Mutating a nanobody against a DUF6984 domain-containing protein

The target was a DUF6984 domain-containing protein from unclassified Bacteroidota.

Target sequence: MRKLYQKEKLLINCILEGKSHEYDIENLYVSEMNDGGMGSLYFIMEDKDEHYRKMGRMIVEKQFLDTDNVPILVSLNVDEDGYLFELDIWRADFGIILEYPTC

Starting nanobody, numbered sequentially along the chain: QVKLEESGGGLVQAGGSLRLSCAASGRTEGIYAMGWFRQTPGKERELVAAINVRSGLQHYADSVKGRFTISRDNAKSTVYLQMNSLKPEDTAVYYCAAKRFARHEIYWGPGTQVTVSS

Co-folded model of the target and the binder:
């Protein structure tokens, strides 16, 4: 469990397009998903049983291009109660992310 | 772990259609992406279409855009590839692939042959 890195805050701020303050991003804790080096994150809620949280819906999506022009699809998901659940970073050919997406 | 089974391959005339299915079984919880790849002899396996099964985001190779559609049925842990307006150059072995959290390897099906005759 750790806080967001600066590059992760920048990405989240970019894809939320000015709504980041609604989620208190500076104080969130995350864990890295074992997704094969794509950089997906799970948001941790200290006052909830995290093993029972389920994805509710995607609230934002944005497409980027990796350095070799393969799409990187980034989405931010909330749980069934509307709290941040995961940052999903997916390279569409299932390969390893070559460069972390930036705006 | 995860077992993938493809079906729906076969012989079809140019301009025709086929629908491929890929059913996932075993430890399917945590599968976050599925897709279709194809390979002809002597060439590298290439992506055809992929879907992020959590968000629903889709990606297609340029060579199949507008002709092929990937879709999913999460209740059955199944993805489909609808292939329309088939061309002889679509002839290949088509492989289903899945990627799961907690593993960084790609799971592959055994493949199904698609042959498009002129």
């Amino acid at each position: 469990m750790r806080k967001l890195y600066q590059k992760e805050k920048l990405l989240i701020n970019c894809i939320l397009e000015g709504k980041s303050h609604e989620y208190d991003i500076e104080n969130l804790y995350v864990s890295e998903m074992n997704d094969g080096g794509m950089g997906s994150l799970y948001f941790i809620m200290e006052d909830k049983d995290e093993h029972y949280r389920k994805m509710g819906r995607m609230i934002v999506e944005k497409q980027f291009l990796d350095t070799d022009n393969v799409p990187i699809l980034v989405s931010l998901n909330v749980d069934e109660d509307g709290y941040l659940f995961e940052l999903d970073i997916w390279r569409a050919d299932f390969g390893i992310i070559l460069e972390y997406p930036t705006c | 772990q995860v077992k993938l089974e493809e079906s729906g391959g076969g012989l079809v005339q140019a301009g025709g259609s086929l629908r491929l299915s890929c059913a996932a079984s075993g430890r399917t919880e945590g599968i976050y992406a599925m897709g279709w790849f194809r390979q002809t002899p002597g060439k590298e396996r290439e992506l055809v279409a992929a879907i992020n099964v959590r968000s629903g985001l889709q990606h297609y190779a340029d060579s199949v855009k507008g002709r092929f559609t990937i879709s999913r049925d999460n209740a059955k842990s199944t993805v489909y590839l609808q292939m329309n307006s088939l061309k002889p150059e679509d002839t290949a072995v088509y492989y289903c692939a899945a990627k799961r959290f907690a593993r960084h390897e790609i799971y592959w099906g055994p493949g199904t042959q698609v042959t498009v005759s002129s």

All structures and changes in binding described here were computed from models of the interface, and none was measured.

Trial 1 introduced L57H+I106R into the starting nanobody, the first working design. Leu57 in CDR2 lay against the target's Glu61 and Leu73, and Ile106 in CDR3 against its Phe94. Predicted binding was weaker, and the pair was dropped. The variant could not be placed reliably on the target. Polar side chains may have suited these hydrophobic contacts poorly, but neither mutation could be singled out.

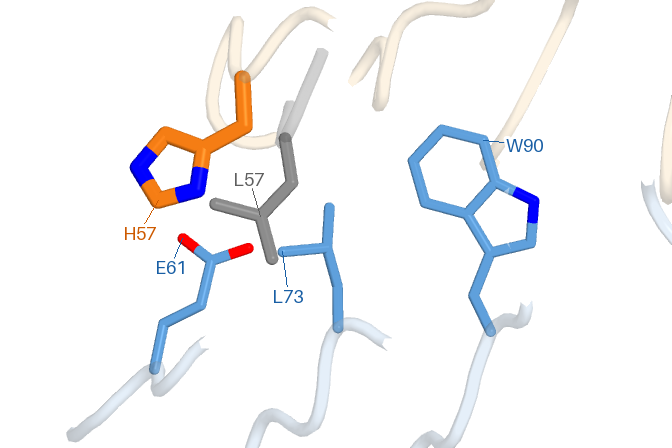
L57H beside target Glu61, Leu73 and Trp90, with the old side chain gray, the new one orange and target residues blue. Dashes in these pictures mark polar contacts in a single prediction; only those that persist from model to model count as bonds in the text.

Trial 2 combined L57G+F101Y, changing the same leucine along with Phe101 in CDR3, which rested on the target's Met33 and Asp35. Predicted affinity fell, so the working design stood. No dependable complex emerged to explain this, though glycine would have left no side chain to cover target Leu73.

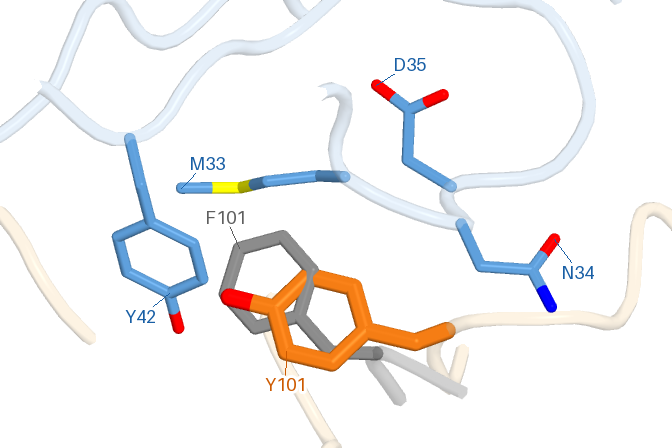
F101Y with target Met33, Asn34, Asp35 and Tyr42.

Trial 3 made A102I+R103Y in CDR3. Ala102 shared a backbone hydrogen bond with the target's Asn34, which Arg103 only grazed. Predicted binding was about the same, and neither mutation was kept. Ile102 met target Phe85 and formed a backbone hydrogen bond with Glu86, while Tyr103 found no lasting partner. The loop seemed to have traded its contacts for others of similar value.

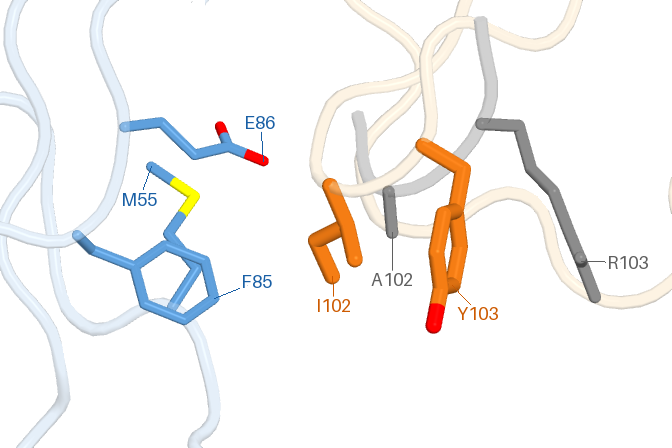
A102I+R103Y near target Met55, Phe85 and Glu86, with the old binder overlaid on the new pose.

In trial 4, F101Y+I106W enlarged the CDR3 residues that touched the target's Met33 and Asp35 and its Phe94, respectively. Predicted affinity hardly moved, and the working design was retained. Tyr101 lay against target Met55, Phe85 and Glu86, and Trp106 reached Met38 as well as Phe94. The added aromatic surface apparently brought no net benefit.

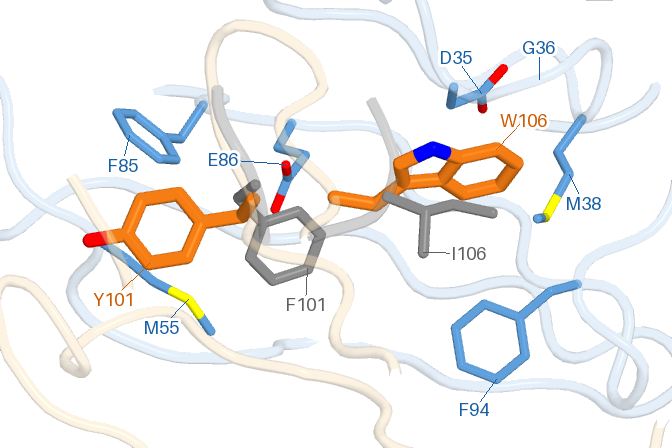
F101Y+I106W near target Met38, Met55, Phe85, Glu86 and Phe94, with the old binder overlaid on the new pose.

Trial 5 tested F101P alone, removing the ring that sat on the target's Met33 and Asp35. This was expected neither to help nor to hurt, and it was not adopted. Pro101 still touched Met33, and the result suggested that the aromatic ring contributed little in the starting pose.

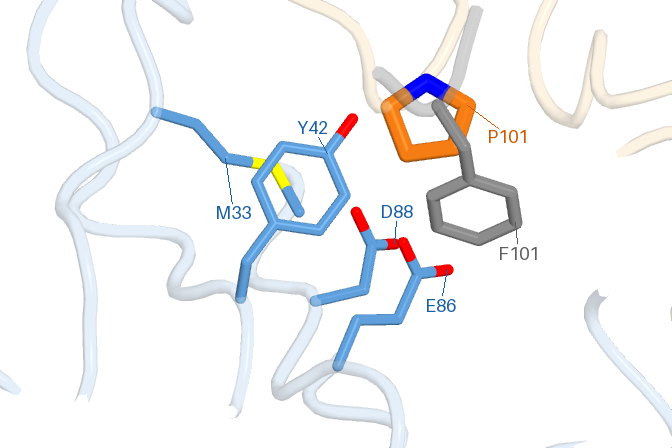
F101P near target Met33, Tyr42, Glu86 and Asp88, with the old binder overlaid on the new pose.

Trial 6, L57A, shortened the binder's leucine beside target Glu61 and Leu73. The variant was expected to be a weaker binder and was set aside. Its position on the target was uncertain, but this isolated change implied that leucine's hydrophobic reach mattered, which could also account for trials 1 and 2.

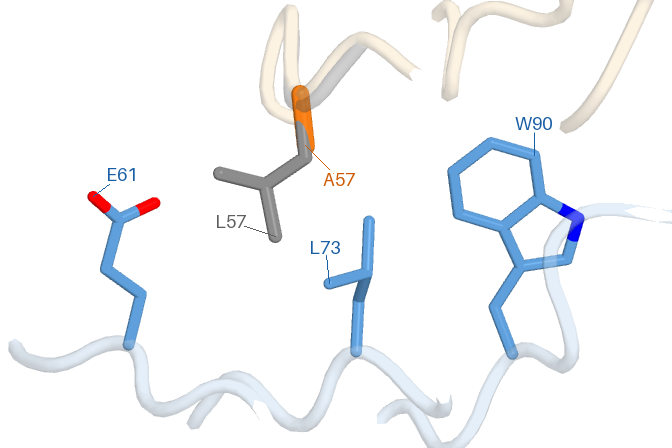
L57A near target Glu61, Leu73 and Trp90, with the variant overlaid on the earlier pose.

Trial 7, R54L, replaced a CDR2 arginine that formed salt bridges with the target's Glu86 and Asp88. Predicted affinity rose sharply, and the variant became the working design. Leu54 itself made no consistent contact, but the nanobody shifted. Its CDR1 residue Tyr32, previously hydrogen-bonded to the backbone of target Asp35, now bonded to Asp88, and its Leu57 gained target Pro71 and Trp90. The benefit was probably indirect: removing the arginine may have freed Asp88 and allowed a better overall fit.

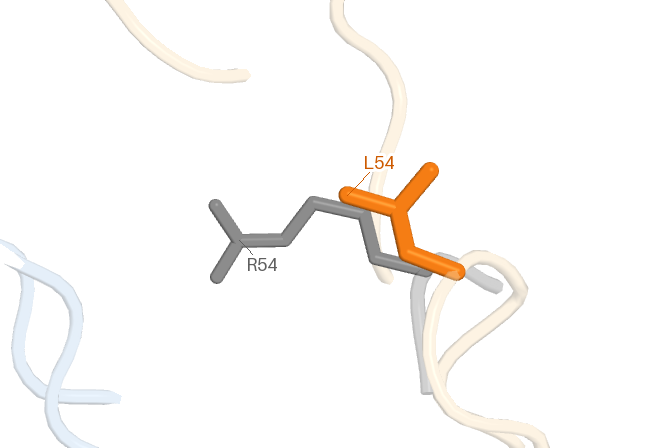
R54L, with the old binder overlaid on the new pose and no target residue near enough to draw.

Trial 8 added Y32I+I106L to this design. Tyr32 lay against the target's Trp90 and Asp88, hydrogen-bonding to the latter, while Ile106 still touched Phe94. The pair was expected to hurt and was discarded. Leu106 kept its contact, but Ile32 scarcely reached either partner. The binder's Phe101 also lost target Ser75 and Asp88, and its His104 lost a hydrogen bond to Glu86. Loss of the tyrosine was a plausible cause, though it was not isolated.

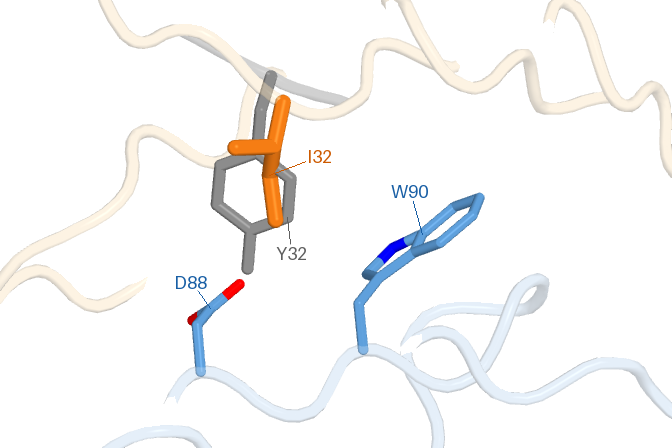
Y32I with target Asp88 and Trp90.

Trial 9 paired Y32V+L57S. Tyr32 engaged the target's Asp88 and Trp90, and Leu57 by then covered its Gln63, Pro71, Leu73 and Trp90. Predicted binding was much weaker, leaving the working design unchanged. Modelling gave no trustworthy arrangement, but shrinking both side chains presumably stripped packing from around target Trp90.

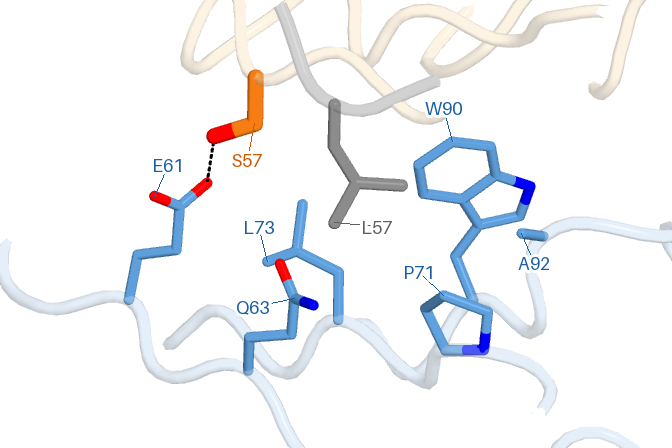
L57S among target Glu61, Gln63, Pro71, Leu73, Trp90 and Ala92.

Trial 10, L57Q+H59R, changed that leucine and its CDR2 neighbor His59, which sat against the target's Val70, Pro71, Ala92 and Asp93. Predicted affinity fell steeply, and both mutations were rejected. The new contacts could not be established. This largely nonpolar patch may have been a poor place to bury an amide and a long, charged side chain.

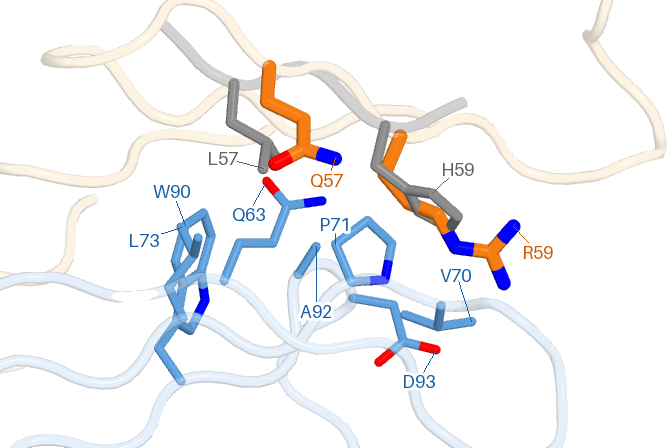
L57Q+H59R among target Gln63, Val70, Pro71, Leu73, Trp90, Ala92 and Asp93.

Trial 11 made F101K+I106A. In the shifted pose, Phe101 lay across the target's Met55, Ser75, Glu86 and Asp88, with Ile106 on Phe94. The variant was expected to be a far weaker binder and was not kept. Lys101 touched target Met55 and hydrogen-bonded to Ser75, but Ala106 no longer held Phe94. The binder also lost Leu57's contact with target Leu73 and His104's bond to Glu86. The new hydrogen bond apparently could not repay these losses, whichever mutation caused them.

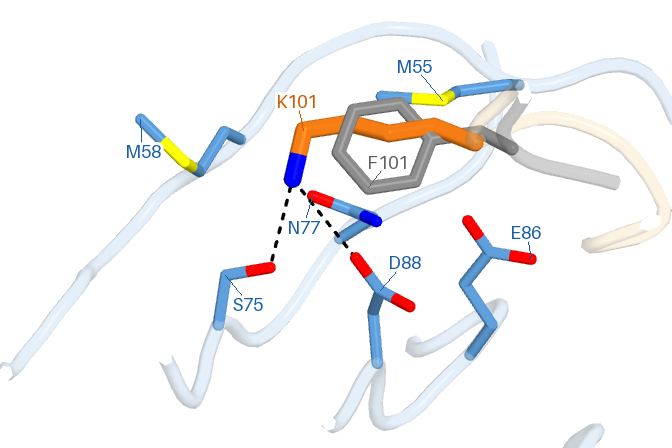
F101K among target Met55, Met58, Ser75, Asn77, Glu86 and Asp88.

Trial 12 made E105K+I106T in CDR3, where Glu105 had no regular partner and Ile106 touched the target's Phe94. Predicted binding was stronger, and both mutations joined R54L in the working design. Thr106 still met Phe94, and Lys105 remained unengaged. The binder's Ala33 actually lost target Phe94, and its Leu57 lost Gln63 and Trp90, so the contacts did not explain the gain. Reversing a negative charge might have suited this acidic site, but it was not tested alone.

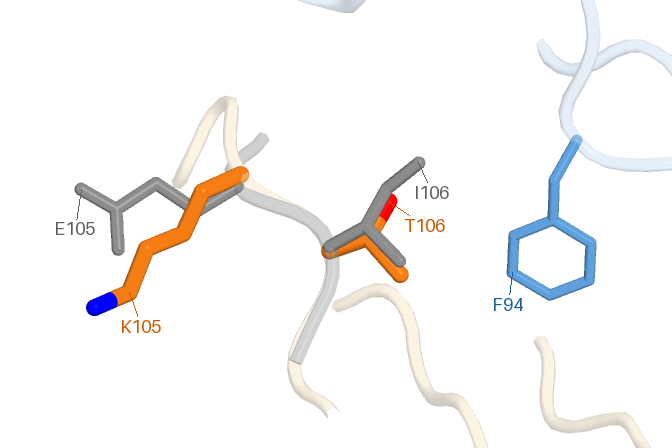
E105K+I106T with target Phe94.

Trial 13, Y32F, removed only the hydroxyl through which the binder's Tyr32 bonded to target Asp88. Predicted affinity fell, and tyrosine stayed. Phe32 still lay against Asp88 and Trp90 but lacked the hydrogen bond, and the binder's Ala102 lost a backbone bond to target Tyr42. Because the ring's contacts survived, the result pointed to a role for the hydroxyl itself.

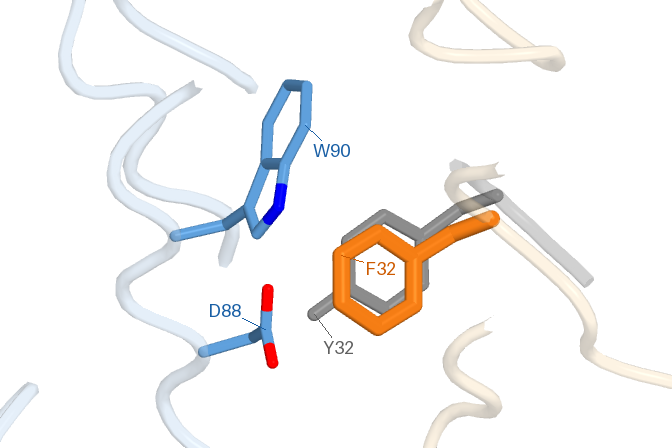
Y32F with target Asp88 and Trp90.

In trial 14, G35I+K99F altered two binder residues by the target's Phe94: Gly35 in CDR1 brushed it, and Lys99 in CDR3 lay against it. The pair was expected to hurt greatly and was dropped. No convincing complex was found. Added bulk may have crowded the space that received Phe94.

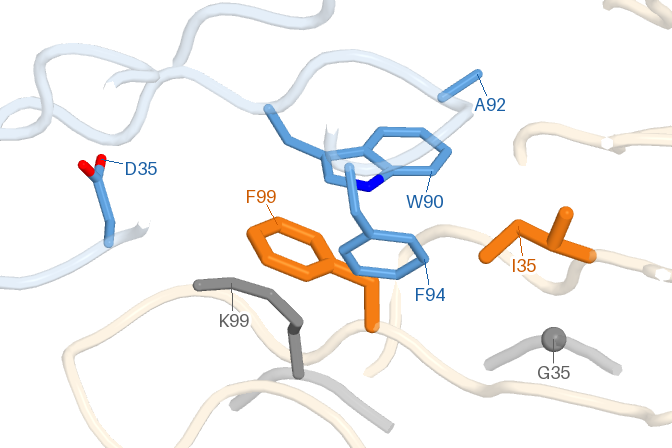
G35I+K99F near target Asp35, Trp90, Ala92 and Phe94.

Trial 15 introduced A33S+I51T. Ala33 in CDR1 rested on the target's Trp90, which Ile51 in CDR2 only skimmed. Predicted binding was far weaker, so the working design stood. Ser33 kept the contact and added a hydrogen bond to Trp90, Thr51 remained peripheral, and the binder's Phe101 lost target Ser75. These modest changes hardly explained so large a fall. Burying a hydroxyl at position 33 or loosening the nanobody's own packing at 51 could have contributed.

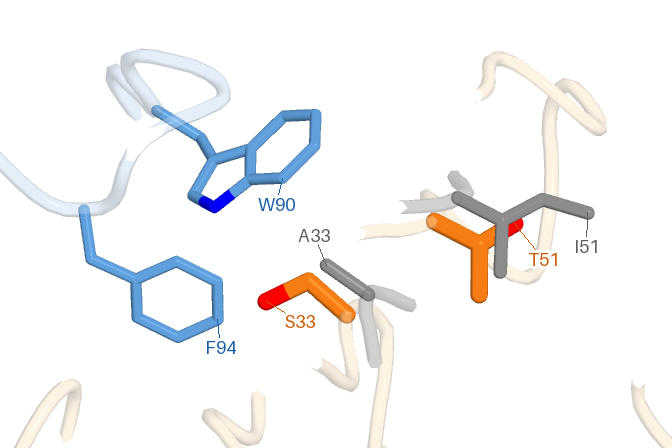
A33S+I51T with target Trp90 and Phe94.

Trial 16, G35L+S55N, changed two lightly engaged binder residues, Gly35 near target Phe94 and Ser55 in CDR2 near target Glu61 and Leu73. Predicted affinity fell heavily, and neither mutation was retained. The binding geometry was unresolved. Together with trial 14, this suggested that position 35 had little room, although neither trial changed it alone.

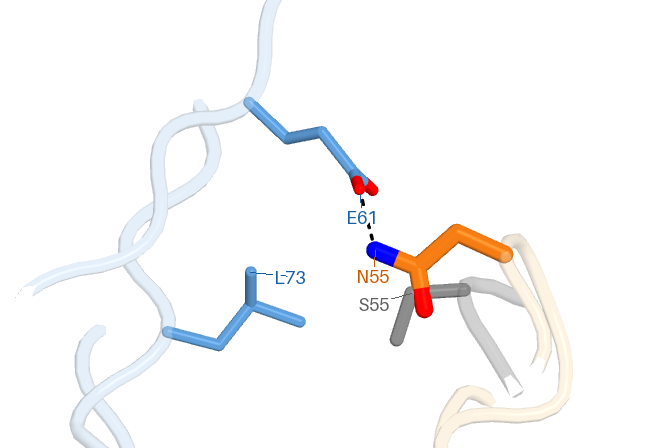
S55N with target Glu61 and Leu73.

Trial 17 tested A33L+L54I. Ala33 sat on the target's Trp90, whereas Leu54 had no persistent contact. The variant was expected to be a much weaker binder and was discarded. It could not be positioned with confidence. Leucine may have been too large beside Trp90, just as serine may have been too polar, but an effect of L54I could not be excluded.

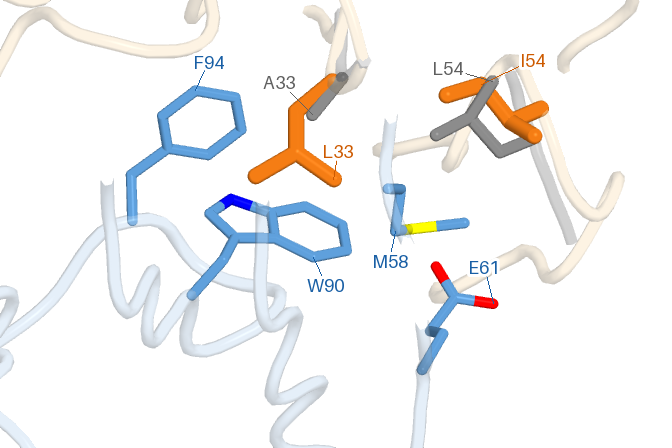
A33L+L54I near target Met58, Glu61, Trp90 and Phe94, with the variant overlaid on the earlier pose.

Trial 18 made R103S+H104G in CDR3. Arg103 just reached the target's Tyr42 and Glu86, and His104 lay against its Met33 and Asn34. Predicted affinity rose, and both mutations entered the working design. Ser103 only grazed target Met33, Tyr42 and Glu86, as Gly104 did Met33, Asn34 and Asp35, while the binder's Ala50 gained contact with target Trp90. Smaller residues may have let the loop settle more comfortably, though their separate effects were unknown.

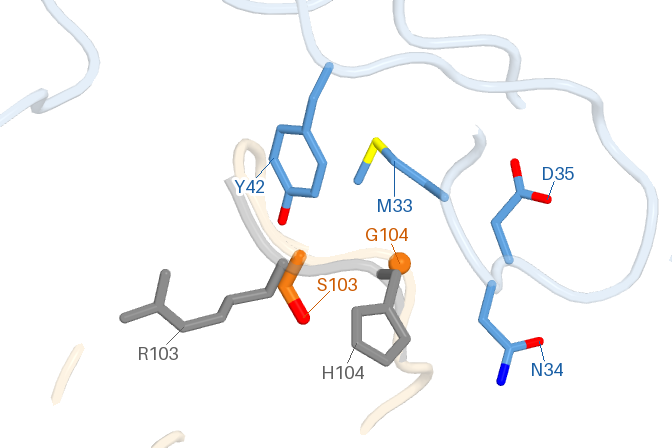
R103S+H104G near target Met33, Asn34, Asp35 and Tyr42.

Trial 19, Y32G, removed the whole binder side chain that bonded to target Asp88 and leaned on Trp90. Predicted binding was much weaker, and the mutation was rejected. Gly32 held no stable contact. The binder's Lys99 gained a salt bridge with target Asp88 and hydrogen bonds to Ser40 and the Ile89 backbone, but its Leu57, His59 and Ala97 lost target Pro71, Val70 and Phe94, respectively. The new polar bonds apparently could not replace the tyrosine and the packing lost with it.

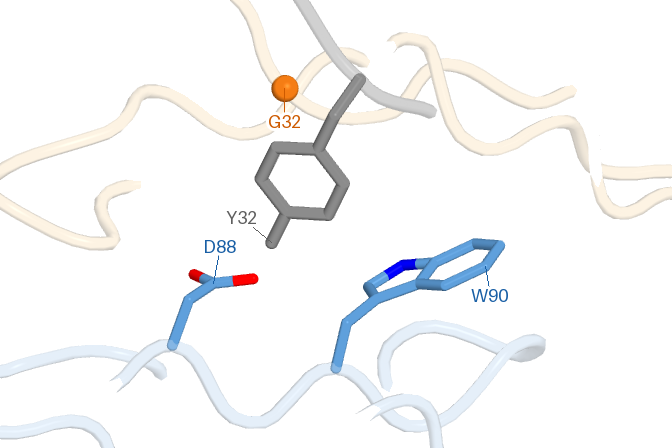
Y32G with target Asp88 and Trp90.

The best design overall was the working design from trial 18, carrying R54L+R103S+H104G+E105K+I106T. Its predicted binding was far stronger than that of the starting nanobody, and its interface was modelled with confidence.

Final sequence: QVKLEESGGGLVQAGGSLRLSCAASGRTEGIYAMGWFRQTPGKERELVAAINVLSGLQHYADSVKGRFTISRDNAKSTVYLQMNSLKPEDTAVYYCAAKRFASGKTYWGPGTQVTVSS

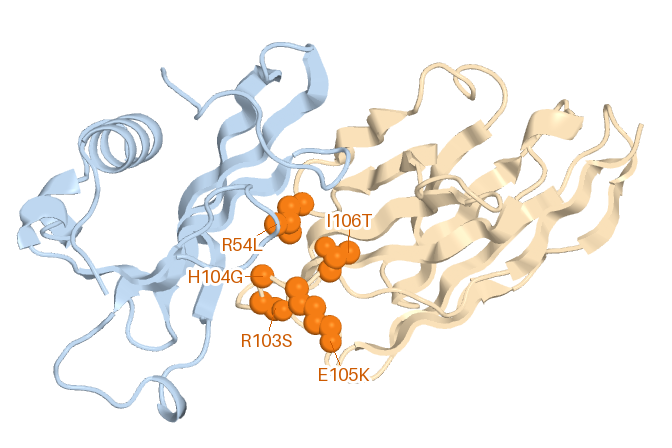
The final complex, with the target pale blue, the binder pale orange and side chains that differ from the start as orange spheres.

The predictions favored a binder that fitted closely around the target's Trp90 and Phe94. In the final model, the binder's Tyr32, Ala33, Ala50 and Asn52 met Trp90, while its Phe37, Ala97, Lys99 and Thr106 met Phe94. Tyrosine was preferred at binder position 32, offering both a ring and a hydroxyl for target Asp88. Leucine at 57 and histidine at 59 covered the patch around target Pro71, with firmer evidence for the leucine. In CDR3, Phe101 spanned target Met55, Ser75, Asn77, Glu86 and Asp88, and the Ala102 backbone bonded to target Tyr42 and Glu86.

The predictions also favored leucine over arginine at binder position 54, where it finally touched target Met58, even at the cost of salt bridges. Small residues at 103 and 104 were favored as a pair, as was Lys105 with Thr106. The changes to avoid were replacing Tyr32 and making position 57 short or polar. Paired mutations argued more tentatively against bulk at 33 or 35, polarity at 33 or 51, and losing the packing at 101 and 106 together. Throughout, an added hydrogen bond or salt bridge was no assurance of stronger predicted binding.